Engineer: The target is the bacterial acyl-coenzyme A thioesterase THEM4: MSPIAIQDQIPDNRCYGCGPANQDGLRIKSYWEGDESICTYRPERHHSAGPPQFLNGGIIATLIDCHSLCTAIANAYRIENRPIGSDPHIWCVTANLNVTYLRPTPLGLPVTLRARITASGPKKTLLQCSLYSNSDECARAEVVAVRVPNSWRNTQRQAPVF

The starting minibinder is: GREILSPAEEFALLPALPDEVFVILMSAERAFEADARRNARSAREVRRRARRYLREARRRVPREEEVERLFESVLRRSALNLEAELAQ

Analyst: None of these binders has been made or tested, so every structure and binding effect is a prediction.

Engineer: Is p.Leu14Met with p.Phe22Met expected to increase the binder's affinity for the target?

Analyst: No, a large decrease is expected. In the starting design, our reference, binder Leu14 makes a backbone hydrogen bond to target Lys123, while Phe22 rests against target Pro122, Lys123 and Arg147. The mutant has no reliable pose. Losing the aromatic ring may matter, but the two mutations cannot be separated.

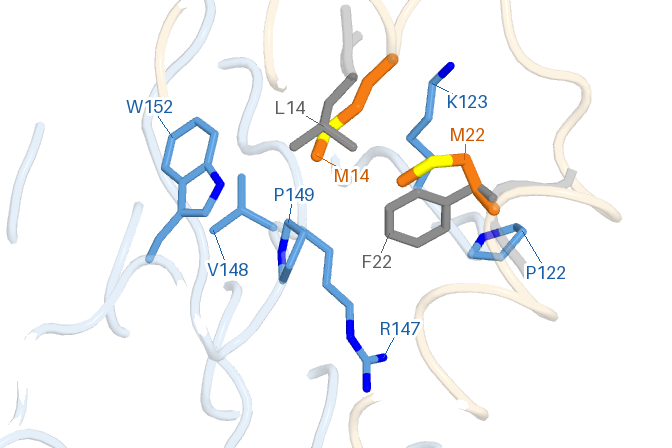
Binder p.Leu14Met and p.Phe22Met near target Pro122, Lys123 and Arg147, with old side chains gray, new ones orange and target residues blue. Dashes in these pictures mark polar contacts in a single prediction; the description keeps to bonds found in a majority of the models.

Engineer: What happens to affinity when p.Leu14Met and p.Val74Phe are introduced?

Analyst: Predicted affinity falls sharply, again without a dependable pose. Binder Val74, in helix 4, lies against target Pro149 and hydrogen-bonds through its backbone to Ser151. Phenylalanine could crowd that spot, though Met14, common to both mutants, could also be responsible.

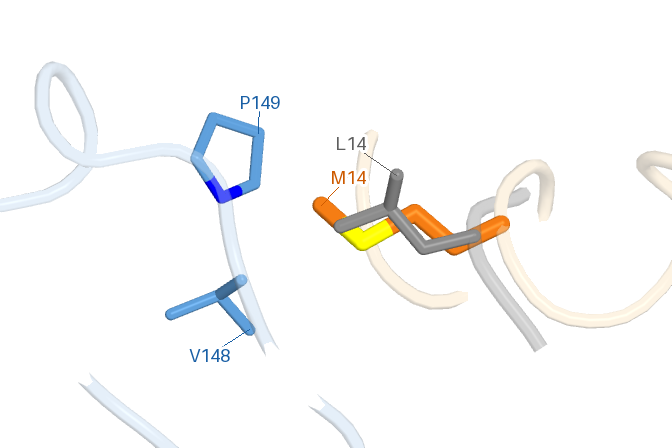
Binder p.Leu14Met, overlaid on the reference pose, near target Val148 and Pro149.

Engineer: Would you expect p.Met26Leu to destabilise the complex?

Analyst: No, predicted stability stays about the same. Binder Met26, in helix 2, sits against target Pro149, whereas leucine only grazes Arg147. Binder Asn81 also picks up target Asn154. The methionine's packing appears dispensable.

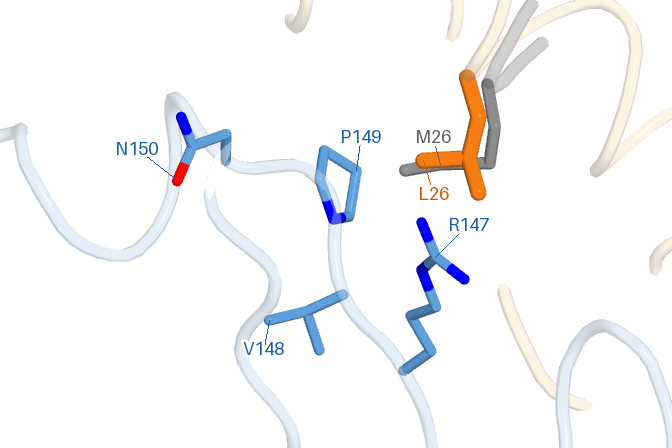
Binder p.Met26Leu near target Arg147 and Pro149.

Engineer: Does p.Leu14Ile reduce affinity?

Analyst: No, modelled affinity seems steady. Isoleucine keeps the backbone bond to target Lys123 and also leans against it, while binder Glu33 loses its hydrogen bond to target Asn150. A similarly sized, branched hydrophobic residue seems acceptable here.

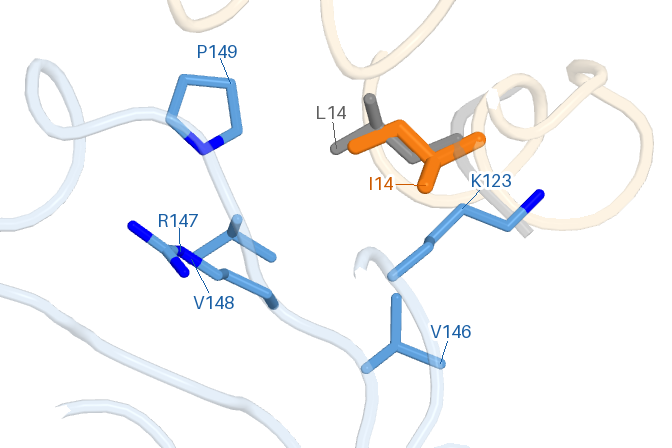
Binder p.Leu14Ile near target Lys123 and Val148.

Engineer: Is p.Leu17Phe with p.Glu85Lys expected to increase affinity?

Analyst: No, a large decrease is expected, and the binder cannot be placed with confidence. Its Leu17, in the loop after helix 1, makes a backbone bond to target Lys123, while its Glu85 has no lasting target contact. A bulkier ring might disturb the loop, or the charge reversal might be unwelcome near the target's lysines and arginines.

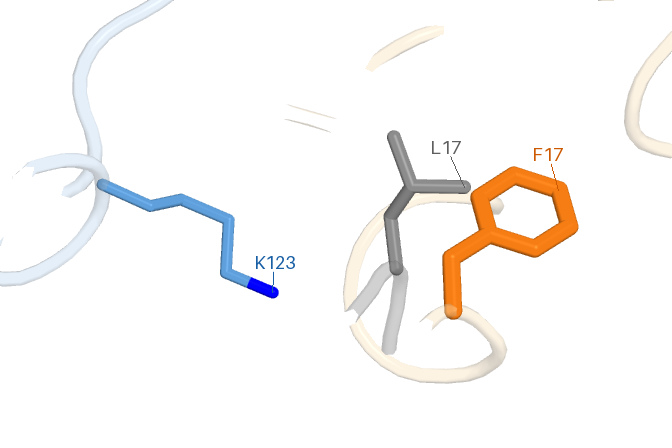
Binder p.Leu17Phe, overlaid on the reference pose, near target Lys123.

Engineer: What happens to affinity with p.Glu29Gln?

Analyst: Predicted affinity falls. Binder Glu29, in helix 2, nestles against target Pro149 and Asn150, hydrogen-bonding to the backbone of Asn150 and Ser151 and to the Ser151 side chain. With glutamine, the pose becomes uncertain. The two residues are similar in shape, so the site probably needs the carboxylate, whose charged oxygens both accept hydrogen bonds.

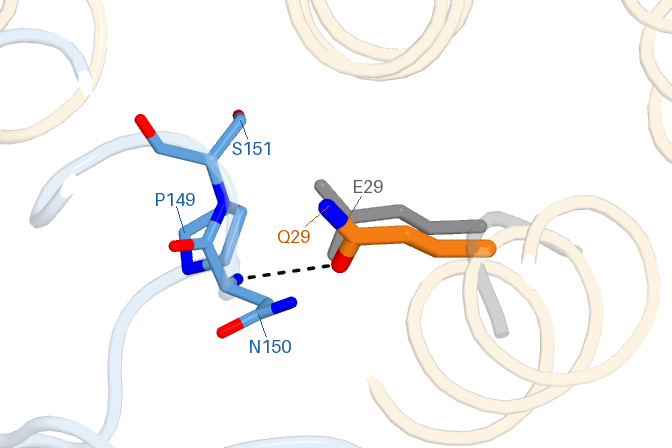
Binder p.Glu29Gln near target Pro149, Asn150 and Ser151.

Engineer: Would you expect p.Phe11Tyr with p.Glu29Val to destabilise the complex?

Analyst: Yes, the complex is predicted to be less stable. In binder helix 1, Tyr11 keeps phenylalanine's contact with target Val93 and adds Ala95. However, Val29 makes no consistent target contact, and binder Glu33 loses its bond to target Asn150. Given the glutamine result, position 29 is the likelier cause.

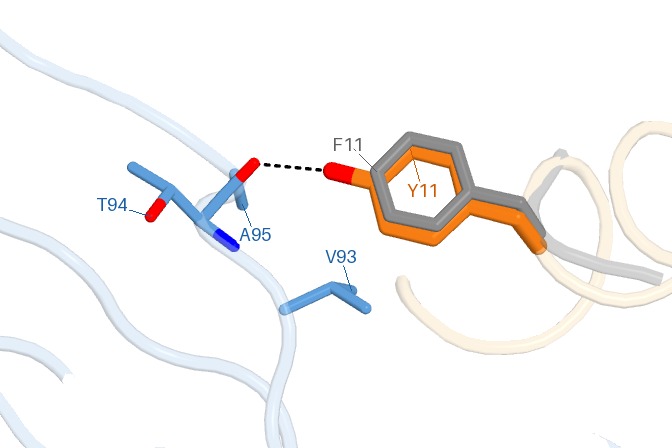
Binder p.Phe11Tyr near target Val93 and Ala95.

Engineer: Does p.Pro7Ile with p.Met26Gln reduce affinity?

Analyst: No, computed affinity increases, and this mutant becomes the reference. Binder Ile7 still lies against target Trp152, though proline's backbone bond to it is gone. Binder Gln26 trades packing on target Pro149 for a hydrogen bond to Arg147, and binder Leu14 now touches target Trp152. An amide can bond to arginine as leucine cannot, and isoleucine offers tryptophan a good nonpolar surface, so either mutation could contribute.

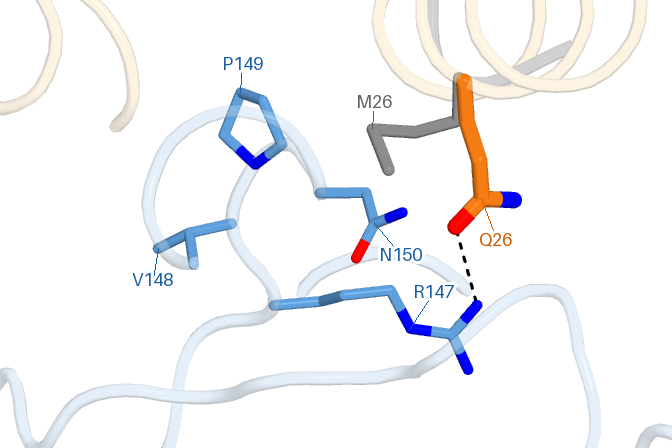
Binder p.Met26Gln near target Arg147 and Pro149.

Engineer: Is p.Pro15Leu expected to increase affinity?

Analyst: Yes, a large increase is expected, so it joins Ile7 and Gln26 in the reference. Binder Leu15 retains the backbone bond to target Lys123 and reaches Val146. Binder Phe11 gains target Ala95 and Val146, although binder Leu14 leaves target Trp152. Leucine probably helps cover the hydrophobic face of these target strands, and removing proline may also relax helix 1.

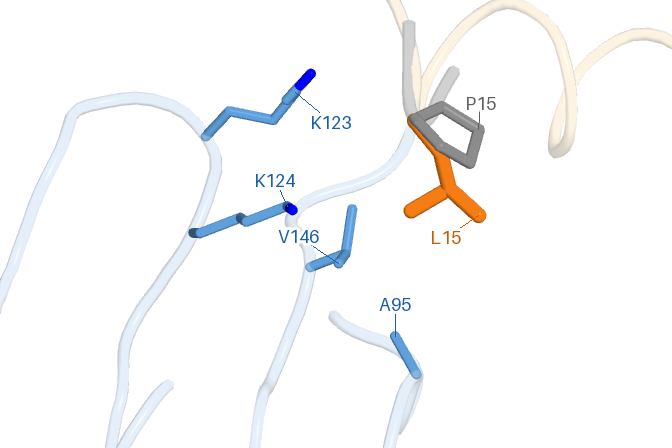
Binder p.Pro15Leu near target Ala95, Lys123 and Val146.

Engineer: What happens to affinity with p.Leu14Gly and p.Arg77Lys?

Analyst: Predicted affinity falls steeply, with no trustworthy pose. In this reference, binder Leu14 rests on target Val148 besides bonding to Lys123, and binder Arg77 lies against target Ser151. Glycine removes a side chain and tends to weaken helices, which plausibly costs more than the conservative lysine swap, but neither is isolated.

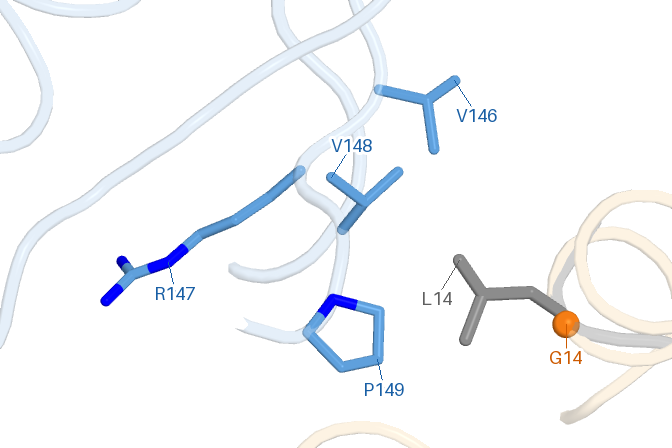
Binder p.Leu14Gly near target Val146, Val148 and Pro149.

Engineer: Would you expect p.Leu14Ala with p.Glu29Gln to destabilise the complex?

Analyst: Yes, strong destabilisation is predicted. Binder Ala14 keeps the bond to target Lys123 but touches Pro149 instead of Val148, and binder Gln29 merely brushes target Pro149, Asn150 and Ser151. Binder Phe11, Leu15 and Phe22 find new contacts, but Phe11 loses target Ala95 and Val146, and binder Glu10 loses a hydrogen bond to target Trp152. Gln29 is already unfavorable alone, and the smaller Ala14 may add to that by letting helix 1 shift.

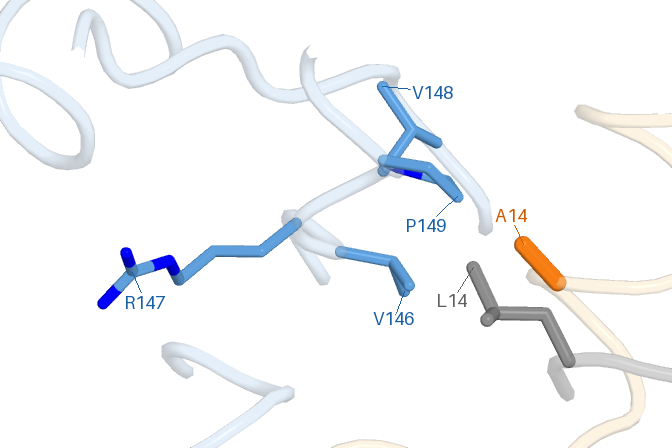
Binder p.Leu14Ala near target Val148 and Pro149.

Engineer: Does p.Asp19Leu reduce affinity?

Analyst: Yes, modelled affinity drops greatly, and no convincing pose emerges. Binder Asp19 simply rests against target Pro122, which does not explain so large an effect. Aspartate may stabilise the start of helix 2, or its charge may complement nearby target Lys123.

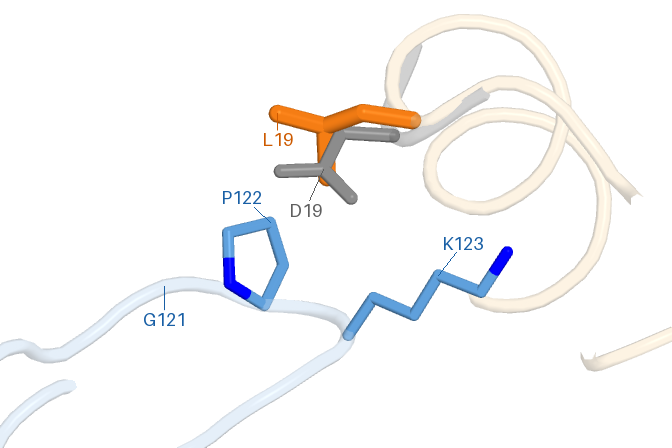
Binder p.Asp19Leu near target Gly121, Pro122 and Lys123.

Engineer: Is p.Gln88His expected to increase affinity?

Analyst: No, essentially no change is expected. The binder's terminal Gln88 hydrogen-bonds to target Gln156, and histidine makes no persistent contact. A bond at a chain end is probably too mobile to contribute much.

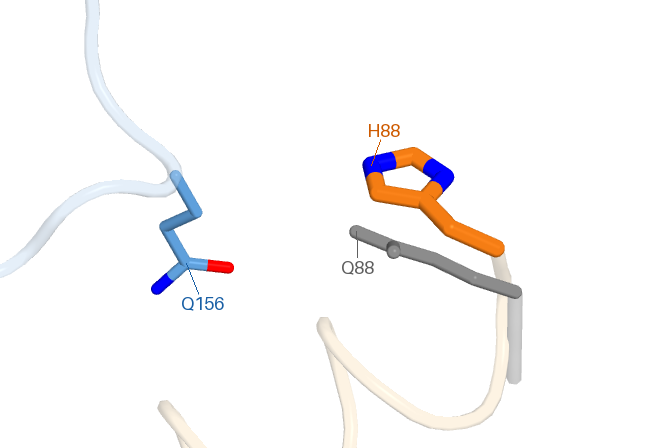
Binder p.Gln88His near target Gln156.

Engineer: What happens to affinity with p.Glu10Ile and p.Glu85Ser?

Analyst: Predicted affinity falls. Binder Ile10 still touches target Trp152 but cannot make glutamate's hydrogen bond, and binder position 85 stays off the interface. Binder Ile7 and Val74 gain backbone bonds, yet Arg77 and Asn81 let go of target Ser151, and binder Phe11 moves from target Val146 to Val148. The lost Trp152 bond is a plausible cause, though both mutations also remove negative charge.

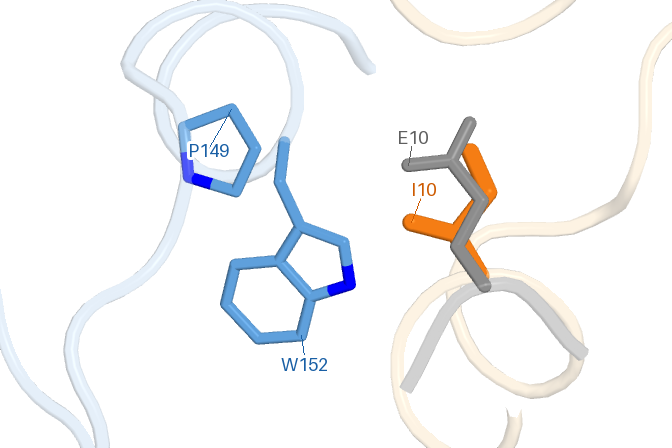
Binder p.Glu10Ile near target Pro149 and Trp152.

Engineer: Would you expect p.Phe11Tyr alone to destabilise the complex?

Analyst: No, predicted stability is about the same. Binder Phe11 contacts target Val93, Ala95, Val146 and Trp152, while tyrosine keeps only Val93 and Trp152. Retaining an aromatic ring may be enough, which also supports blaming Val29 in the earlier pair.

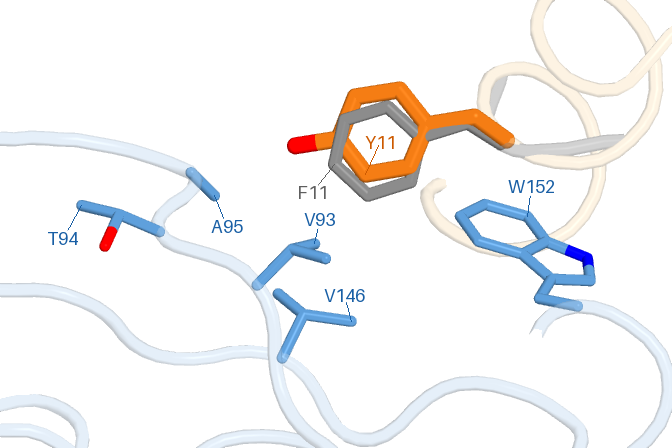
Binder p.Phe11Tyr near target Val93, Ala95, Val146 and Trp152.

Engineer: Does p.Glu29Leu reduce affinity?

Analyst: Yes, computed affinity decreases. Leucine stays against target Pro149 but loses the hydrogen bonds to Asn150 and Ser151. As with glutamine and valine, the missing carboxylate is the likely reason.

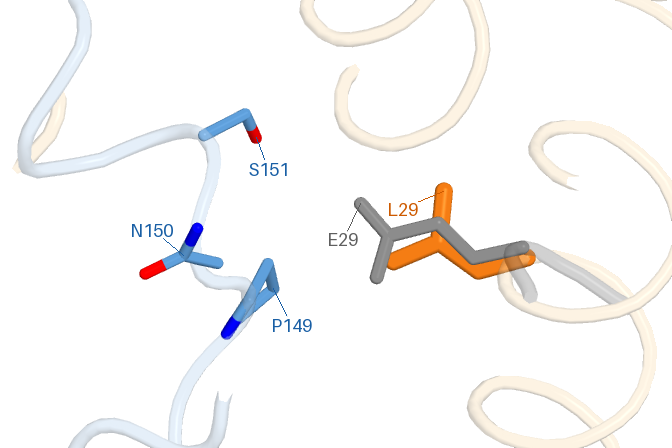
Binder p.Glu29Leu near target Pro149, Asn150 and Ser151.

Engineer: Is p.Phe11Leu with p.Leu15Glu expected to increase affinity?

Analyst: No, a decrease is expected. Binder Leu11 holds target Val93 and Trp152 but loses Ala95 and Val146. Binder Glu15 keeps the backbone bond to target Lys123 but leaves Val146, and binder Glu33 regains its bond to target Asn150. Since Tyr11 gives up the same contacts harmlessly, a charge at position 15 is suspect, though losing the ring may count too.

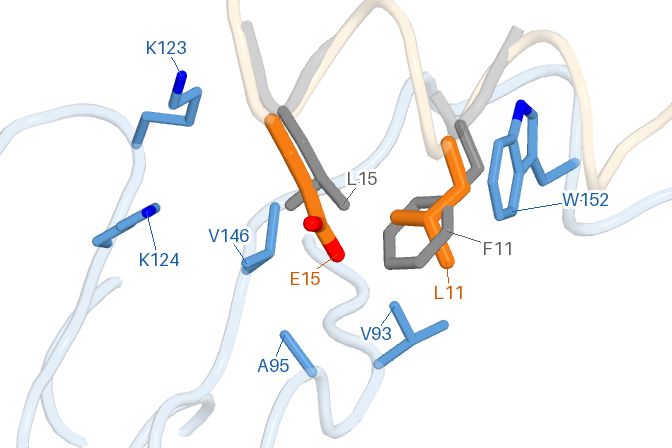
Binder p.Phe11Leu and p.Leu15Glu near target Val93, Ala95, Lys123, Val146 and Trp152.

Engineer: Which design is best overall?

Analyst: The one carrying p.Pro7Ile, p.Pro15Leu and p.Met26Gln, which has a confident predicted interface and is expected to bind far better than the start: GREILSIAEEFALLLALPDEVFVILQSAERAFEADARRNARSAREVRRRARRYLREARRRVPREEEVERLFESVLRRSALNLEAELAQ

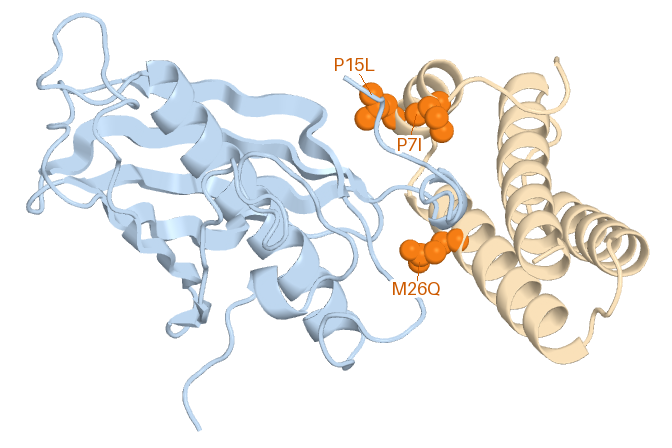
The final complex, with the target pale blue, the binder pale orange and the side chains that differ from the start as orange spheres.

Engineer: What does this target want from a binder?

Analyst: The predictions favor hydrophobic cover from helix 1 over target Val93, Ala95, Val146, Val148 and Trp152. That means an aromatic ring at binder position 11, leucine or isoleucine at 14, and above all leucine at 15, with the backbone of 14, 15 and 17 bonding to target Lys123. They also favor binder Glu29 against target Asn150 and Ser151, Asp19 beside target Pro122, and, as a pair, binder Ile7 on target Trp152 and Gln26 on target Arg147.

Replacing binder Glu29 or making position 19 hydrophobic is disfavored. On the weaker evidence of paired mutations, the predictions also favor keeping binder Glu10, Leu17, Phe22, Val74 and Arg77, and avoiding methionine or tiny residues at 14 and a negative charge at 15.